# Tuning a nanobody against YtxJ

Our target is the bacillithiol system redox-active protein YtxJ from Paenimyroides baculatum.

Target sequence: MNWKVLENSNQIEEIKEASHNKLQLIFKHSTRCIISKMALKNFENDFLLHDVIDAYYLDLIDYRSISNEIADDFRITHQSPQILLIKDGKVVYNESHESIDANVLKEFV

Starting nanobody, numbered sequentially along its chain: QVQLQESGGGTVQPGGSLKLSCSAAPELSSGLIKMGWFRQAPGQEREFVAGINFLVGATYYADSVKGRFTISRDNAMNAVYLQMNSVKAEDTAVYYCAARVYRGVGSKSGIKYYWGQGTQVTVSS

Predicted structure:
């Protein structure tokens, strides 16, 4: 899977801007959490929408402050793990924990 | 309560044109994913006609209507239109507006499907 790494808070505005032309996805991942590891692996196996969705990976251990900025900016309660789907600078779908399912993203394309 | 409202149906001669409209209730606007049209003739199964994705802008058409029908949208009004040109007798049907919406709060959120009540289109000489 071809992740873009979210490691700089300036990228949040870049994601918002890009979301006007192409759906943007943020996957918040806790590298020390077994639920998050399983969710990430399942997501990577099932995600096939590379042509129509840009996918960003956010490491919650190393970049917790970026996750908090995202939660404040989009008004979406932080969860771990969590996916956010963004269009026109707004979250149009989010899911967390065991309910994360890449196949649901097909409903949005 | 009515979540989708169709209008514009009626009688049209073969080869003629007709424009259908569908508006989504305001409470659907924030979660609207797709809108489109299905049709059902008497004794037939409901079939897809045309659709538009509000998030990525893609349009979709059944083979039977490609080149004759055009779907468009009004983003400000959460509305879609079906321009029916070069209509044929086989286009006679009840036309249903449909919407796919991400809706709800918290754990009650989910993808919901809505249907309009239908508008009759009759193609007759």
């Amino acid at each position: 899977m071809n992740w873009k790494v979210l490691e700089n808070s300036n990228q949040i505005e870049e994601i918002k801007e890009a979301s006007h032309n192409k759906l943007q996805l943020i996957f918040k991942h806790s590298t020390r959490c077994i639920i998050s590891k399983m969710a990430l692996k399942n997501f990577e196996n099932d995600f096939l929408l590379h042509d129509v969705i840009d996918a960003y990976y956010l490491d919650l251990i190393d970049y917790r402050s970026i996750s908090n900025e995202i939660a404040d900016d989009f008004r979406i309660t932080h969860q771990s793990p969590q996916i956010l789907l963004i269009k026109d600078g707004k979250v149009v779908y989010n899911e967390s924990h065991e309910s994360i399912d890449a196949n649901v993203l097909k409903e949005f394309v | 309560q009515v979540q989708l409202q169709e209008s514009g149906g009626g009688t049209v001669q073969p080869g003629g044109s007709l424009k259908l409209s569908c508006s989504a209730a305001p409470e659907l606007s924030s979660g609207l994913i797709k809108m489109g049209w299905f049709r059902q003739a008497p004794g037939q199964e409901r079939e897809f006609v045309a659709g538009i994705n509000f998030l990525v802008g893609a349009t979709y058409y059944a083979d039977s209507v490609k080149g004759r029908f055009t779907i468009s949208r009004d983003n400000a009004m959460n509305a879609v239109y079906l321009q029916m040109n070069s209509v044929k007798a086989e286009d006679t049907a009840v036309y249903y507006c449909a919407a796919r919406v991400y809706r709800g709060v918290g754990s009650k959120s989910g993808i919901k499907y809505y249907w309009g009540q239908g508008t009759q289109v009759t193609v007759s000489s």

Every structure and every verdict on binding here comes from a prediction of the interface, and none has been checked by experiment.

## Variant 1: I33M

We begin in the nanobody's CDR1 with I33M, which ranks far worse than the starting design. The original isoleucine rests against the target's F108, and with methionine the model finds no convincing way to dock the nanobody. Both residues are hydrophobic, so the compact, branched shape may be what matters. We keep I33.

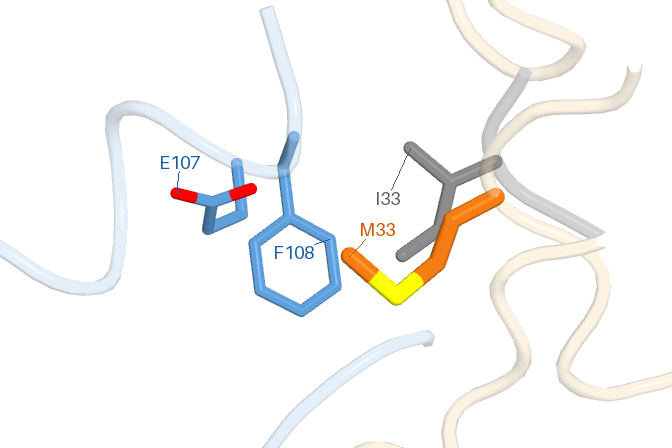
I33M beside target E107 and F108, with the old side chain in gray, the new one in orange and the target's residues in blue. In every panel, a dashed line is a polar contact in that particular model; the description keeps to bonds found in a majority of the models.

## Variant 2: G57D/G106S/K108R

Next we change CDR2 and CDR3 together with G57D/G106S/K108R, and predicted affinity rises. None of the old residues has a lasting contact with the target. Now D57 forms a salt bridge with target K87, R108 lies against target V104, and S106 grazes target Y93 and E95.

The neighbors adjust too. The nanobody's L55 and V56 meet target L23 and V109 respectively, and its S107 backbone hydrogen bonds to target E95, although its R100 stops packing against target E107. The new charge pair is an appealing explanation, but we cannot divide the credit. All three mutations go forward.

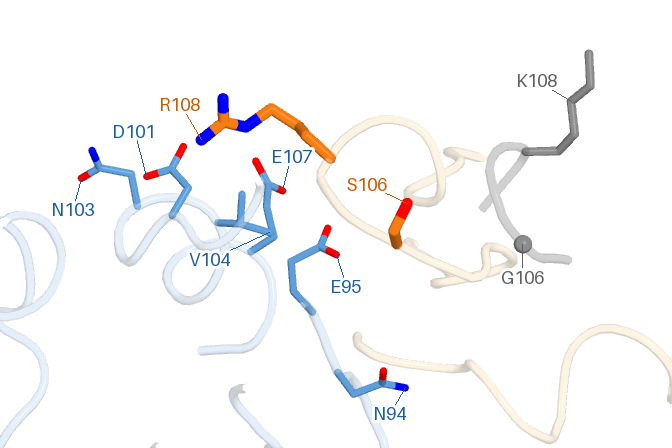
K108R and G106S, with the old binder overlaid on the new pose, near target N94, E95, D101, N103, V104 and E107.

## Variant 3: L55M

On that background, L55M in CDR2 is predicted to boost binding. Leucine touches the target's L23, K87 and F108. Methionine keeps L23 and F108 but trades the lysine for target V92, while the nanobody's R100 settles back against target E107. A flexible, unbranched chain plausibly fits this hydrophobic patch better. This becomes the best design so far.

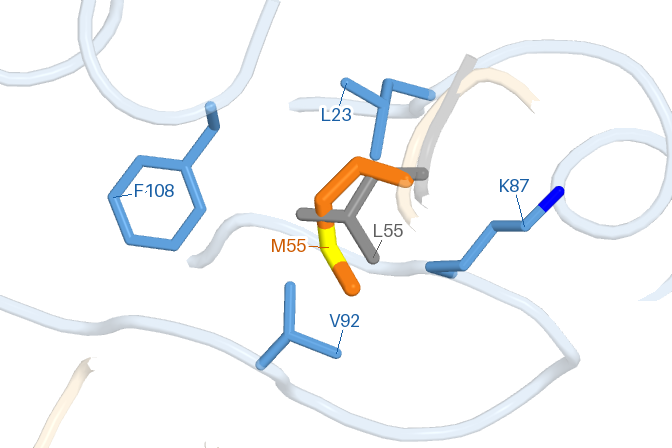
L55M among target L23, K87, V92 and F108.

## Variant 4: Y102W

Now we enlarge a CDR3 ring with Y102W, and the variant ranks about the same. Tyrosine lies against the target's Y93 and F108, and tryptophan extends that contact to V92. Covering more hydrophobic surface evidently does not guarantee a better prediction, so the best design so far keeps its tyrosine.

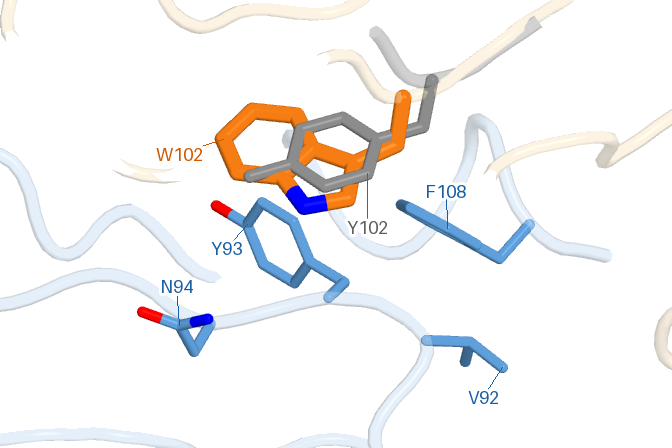
Y102W next to target V92, Y93, N94 and F108.

## Variant 5: Y102W/S107G

Pair the same mutation with another in CDR3, as Y102W/S107G, and the nanobody is more likely to bind, by the model. W102 again adds target V92 to its contacts. S107 has no stable contact by this stage, whereas G107 makes a backbone hydrogen bond to target E95.

Since tryptophan alone makes little difference, the comparison points to glycine, at least in the company of W102. Its backbone freedom may help the loop turn toward the glutamate. We carry both mutations forward.

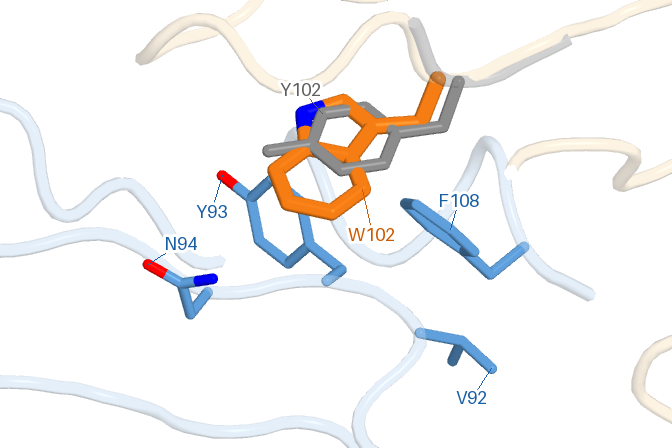
The Y102W mutation of this pair, with target V92, Y93, N94 and F108.

## Variant 6: S106D/Y113F

Staying in CDR3, S106D/Y113F is predicted to diminish binding. S106 brushes the target's E95 and S99, and aspartate loses that touch, perhaps because it is repelled by the glutamate. Phenylalanine lacks the hydroxyl through which Y113 hydrogen bonds to target E107. The nanobody's R100 also loses its packing against E107 and its bond to that residue's backbone. Either mutation could be responsible, and we keep neither.

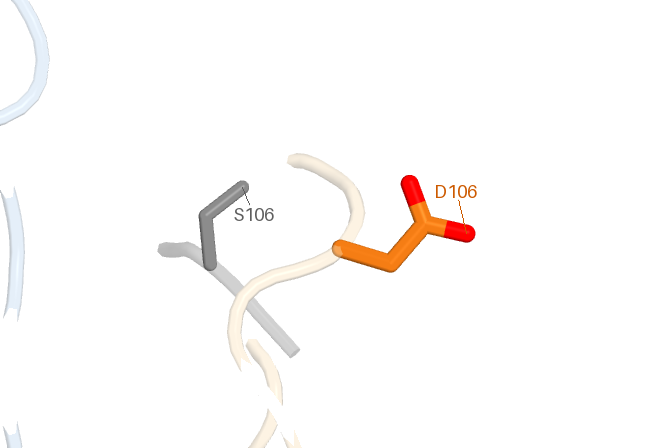
S106D, with the old binder overlaid on the new pose and no target residue near enough to draw.

## Variant 7: D57I

With D57I in CDR2, predicted affinity falls. Aspartate pairs with the positive charge of target K87, while isoleucine only skims that lysine. The nanobody's M55 picks up a contact with K87, apparently without making up the difference. Because this mutation comes alone, it is good reason to think the salt bridge helps. D57 stays.

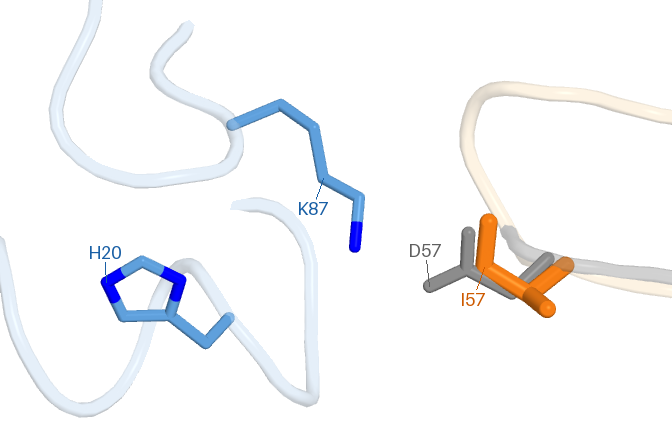
D57I with target H20 and K87.

## Variant 8: M55L/W102F/Y113H

The combination M55L/W102F/Y113H ranks far worse than the best design so far. Leucine at 55 exchanges target V92 for K87, and the smaller ring at 102 also lets go of V92. Histidine at 113 does not maintain the hydrogen bond to target E107. Losing V92 from both loops looks costly, though this variant cannot separate the effects. We set it aside.

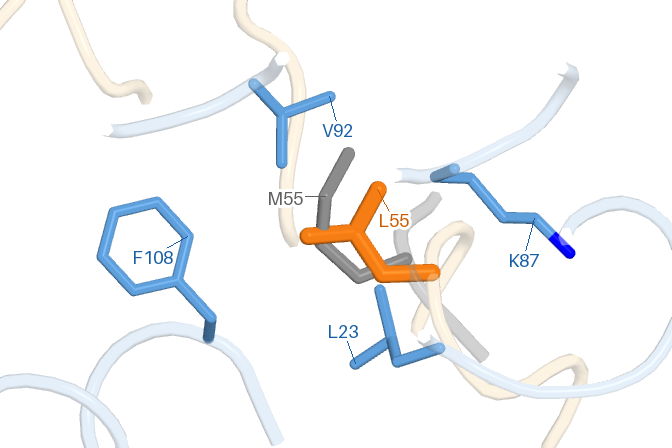
M55L alongside target L23, K87, V92 and F108.

## Variant 9: I33M

We return to I33M, now on the best design so far, and predicted affinity falls sharply. This time we have a pose to inspect. Methionine keeps isoleucine's contact with target F108 and also reaches target E107, while the nanobody's R100 loses its packing there. The longer chain may disturb its neighbors, but the contacts do not readily explain so large a drop. Isoleucine remains.

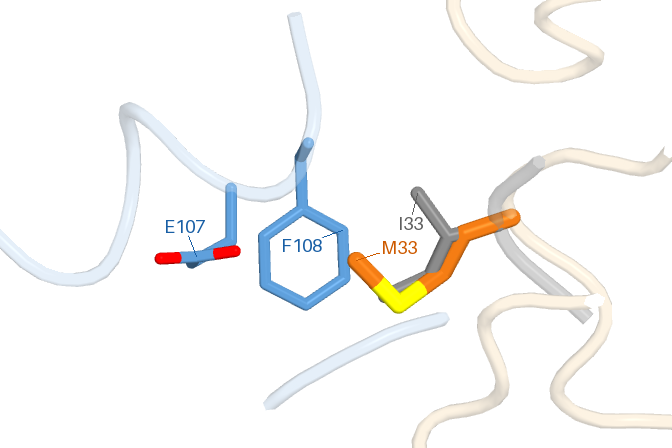
I33M on this background, near target E107 and F108.

## Variant 10: F54W/Y113V

F54W/Y113V, spanning CDR2 and CDR3, leaves predicted affinity essentially level. Either ring at 54 makes only glancing contact with target K87, and valine at 113 gives up the hydrogen bond to target E107. That suggests the bond is dispensable, unless tryptophan compensates in a way the contacts do not show. The best design so far is unchanged.

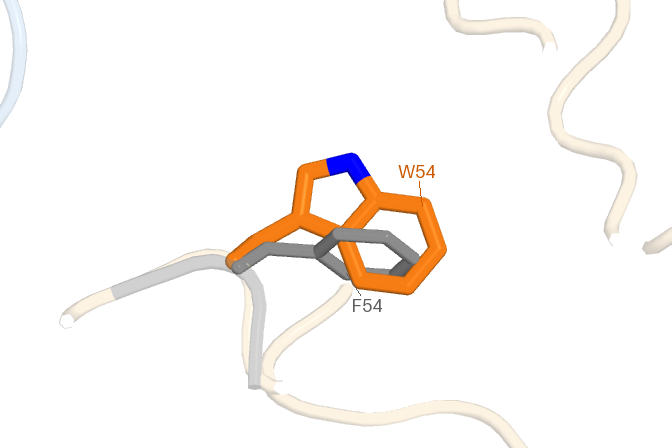
F54W, with no target residue close enough to appear.

## Variant 11: G107L

G107L in CDR3 makes the nanobody less likely to bind, by the model. The backbone hydrogen bond to target E95 disappears, and leucine finds no lasting contact in return. Together with the serine comparison, this suggests that the loop benefits from glycine's flexibility or small size. We hold on to G107.

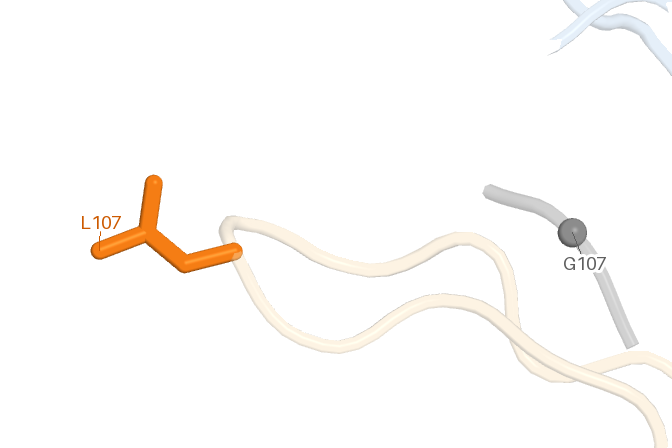
G107L, with the old binder superimposed on the new pose and no target residue within drawing range.

## Variant 12: V56Y/S106T

V56Y/S106T is predicted to diminish binding greatly. V56 lightly touches the target's L23, F108 and V109. Tyrosine presses against target L23, V52 and V109 and hydrogen bonds to the V52 backbone. At 106, serine's faint contact gives way to a threonine that lies against target N94 and E95 and hydrogen bonds to N94. The backbones of the nanobody's M55 and G107 also gain bonds, to target K87 and N94 respectively.

Amid all these additions, D57 loses its salt bridge with target K87. The extra bulk may shift the nanobody into a less favorable position. We take neither mutation.

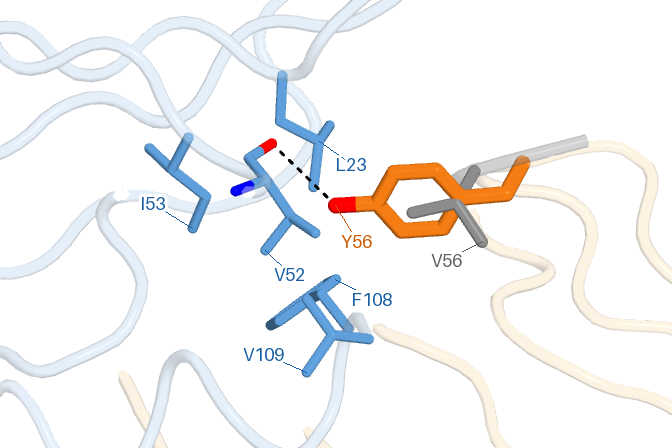
V56Y among target L23, V52, I53, F108 and V109.

## Variant 13: M55Y

Put a ring into CDR2 with M55Y, and the variant ranks far worse. Tyrosine meets the same target residues as methionine, L23, V92 and F108, and the nanobody's R108 gains packing against target E107. The contacts alone therefore offer no explanation. A rigid ring with a polar tip may suit this patch less well than a pliable chain. We stay with M55.

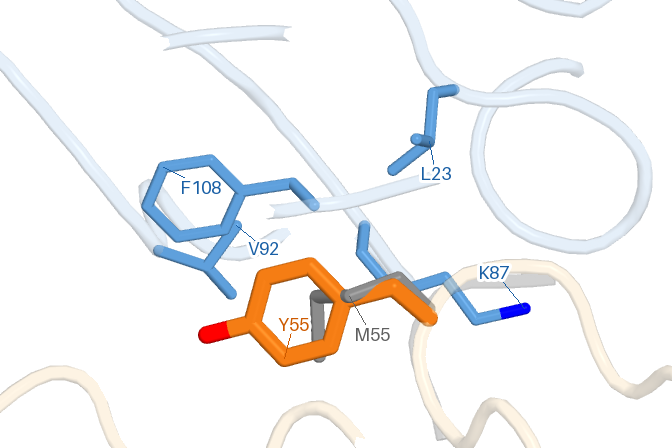
M55Y facing target L23, K87, V92 and F108.

## Variant 14: M55F/V56I/Y113L

With M55F/V56I/Y113L, the nanobody is far less likely to bind, by the model. No reliable pose emerges, so we cannot follow what becomes of M55's hydrophobic packing, V56's light contacts or Y113's hydrogen bond. Trouble with a ring at 55 would agree with the tyrosine result, but that is a guess among three mutations. None is kept.

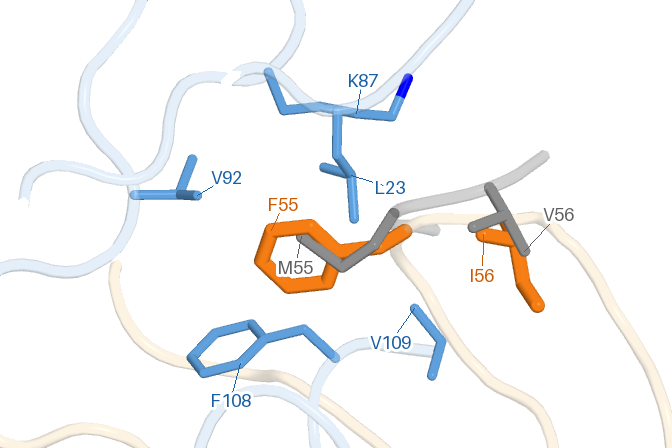
M55F and V56I with target L23, K87, V92, F108 and V109.

## Variant 15: I33Q

Back in CDR1, I33Q makes predicted affinity fall steeply. A polar amide replaces the hydrocarbon that sits against target F108, and the model can no longer place the nanobody with confidence. Glutamine and methionine are both longer and more flexible than isoleucine, which suggests a preference for a compact hydrophobic residue. We retain I33.

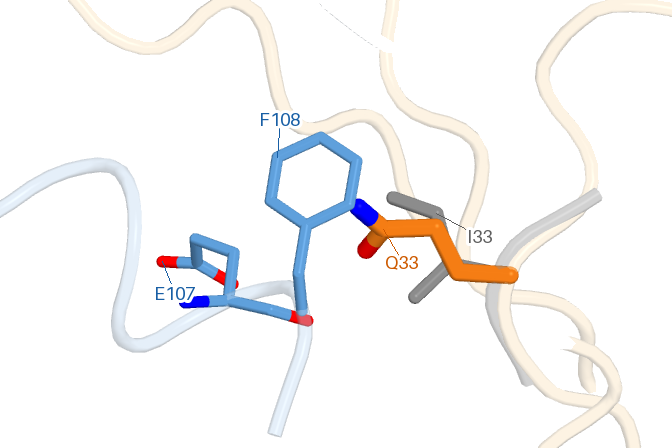
I33Q, with the variant overlaid on the earlier design's pose, beside target E107 and F108.

## Variant 16: V56D/Y113R

V56D/Y113R introduces two charges and ranks far worse. Beforehand, V56 borders the target's L23, F108 and V109, and Y113 bonds to target E107. Afterward, the docking is too uncertain to read. Arginine could in principle pair with that glutamate, while aspartate may be unwelcome beside a hydrophobic patch, but neither is tested alone. Both are dropped.

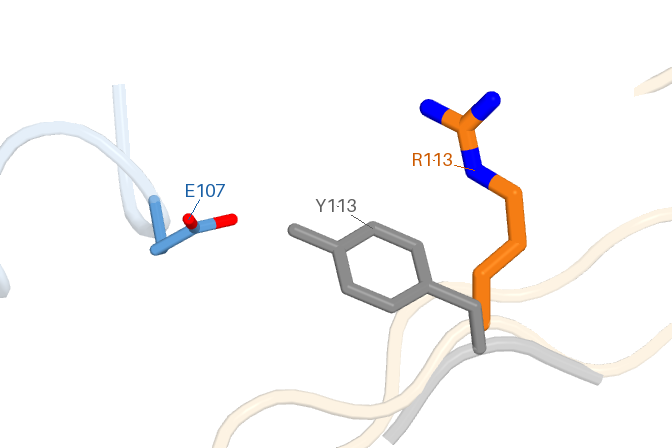
Y113R near target E107, with the variant placed on the earlier design's pose.

## Variant 17: N53R

N53R in CDR2 is predicted to diminish binding. Asparagine hydrogen bonds to the backbone of target V109, at the end of the chain, whereas arginine merely grazes it. The nanobody's M55 and V56 gain contacts with target K87 and V52 respectively, and its R100 loses packing against target E107. The short amide probably has a better reach for that backbone, and we keep it.

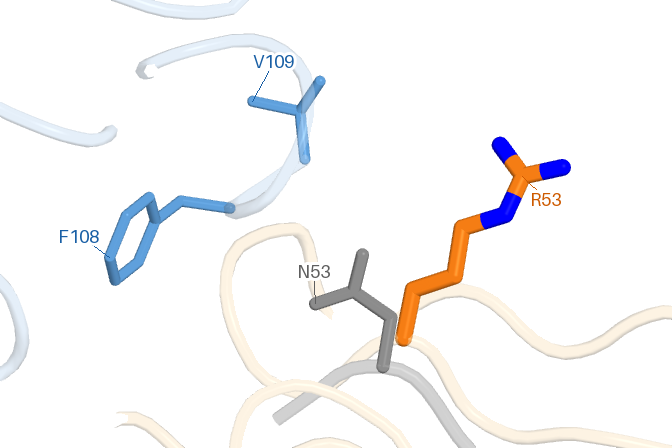
N53R beside target F108 and V109.

## Variant 18: F54W/D57W/I111Y

With the large aromatic residues of F54W/D57W/I111Y, predicted affinity falls a long way. The model gives no dependable pose. F54 has little contact to lose, but tryptophan cannot reproduce D57's salt bridge with target K87, and tyrosine may crowd the spot where I111 meets target E107 and F108. The cause remains unresolved, and we leave all three behind.

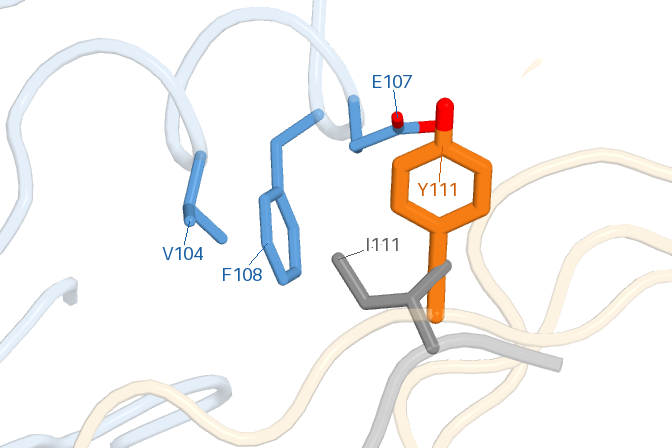
I111Y, with the variant superimposed on the earlier design's pose, near target V104, E107 and F108.

## Variant 19: M55L/W102F

M55L/W102F, this time with Y113 intact, ranks far worse. Both positions again lose target V92, with leucine touching target K87 instead. The nanobody's V105 gains a backbone hydrogen bond to target N94, and its S106 packs against target E95, without rescuing the variant. So the large drop in variant 8 does not require Y113H, and contact with V92 looks important. We keep M55 and W102.

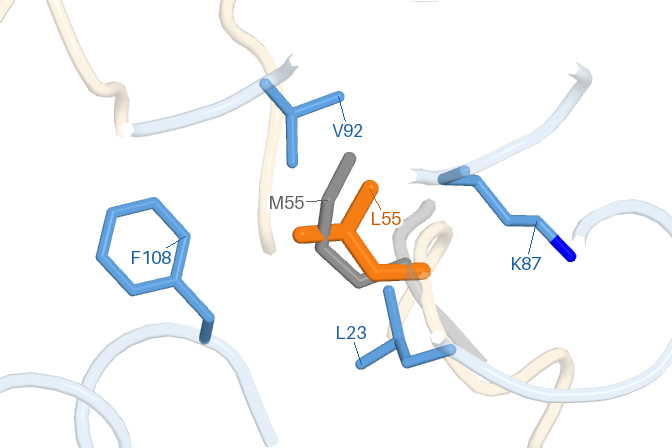
The M55L mutation of this pair, with target L23, K87, V92 and F108.

## What this target wants from a binder

The best design overall is variant 5, carrying L55M/G57D/Y102W/G106S/S107G/K108R. It ranks far better than the start, and its predicted interface is moderately confident.

Final sequence: QVQLQESGGGTVQPGGSLKLSCSAAPELSSGLIKMGWFRQAPGQEREFVAGINFMVDATYYADSVKGRFTISRDNAMNAVYLQMNSVKAEDTAVYYCAARVWRGVSGRSGIKYYWGQGTQVTVSS

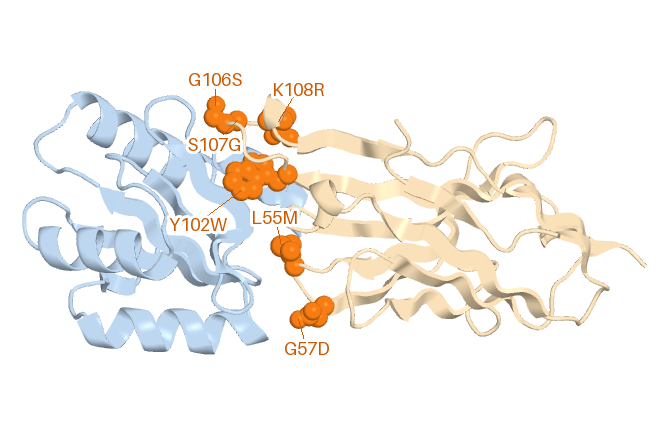
The whole final complex, with the target in pale blue, the nanobody in pale orange and side chains that differ from the start as orange spheres.

The predictions favor a closely fitted hydrophobic center around the target's F108, extending to its L23, V92 and Y93. The nanobody supplies a compact, branched I33, a flexible M55 and a broad aromatic W102, with I111 alongside. Tryptophan is neutral alone and enters the design together with glycine at 107, whose backbone reaches target E95.

Around that center, the predictions favor matched polar partners: a negative charge at nanobody position 57 for target K87, and a short amide at 53 for the backbone of target V109, which the nanobody's K34 also engages. The nanobody's R100 and R108 form salt bridges with target E107, although none of these three basic residues is tested alone. Its Y113 bonds to the same glutamate but appears more negotiable.

As for what to avoid, the predictions go against longer, flexible chains at nanobody position 33, arginine at 53, tyrosine at 55, a hydrophobic replacement at 57 and bulk at 107. Combined mutations also suggest caution about bulk or charge at 56, and about giving up target V92 from both loops. Throughout, suitable shape and charge are a better guide to predicted binding than extra contacts.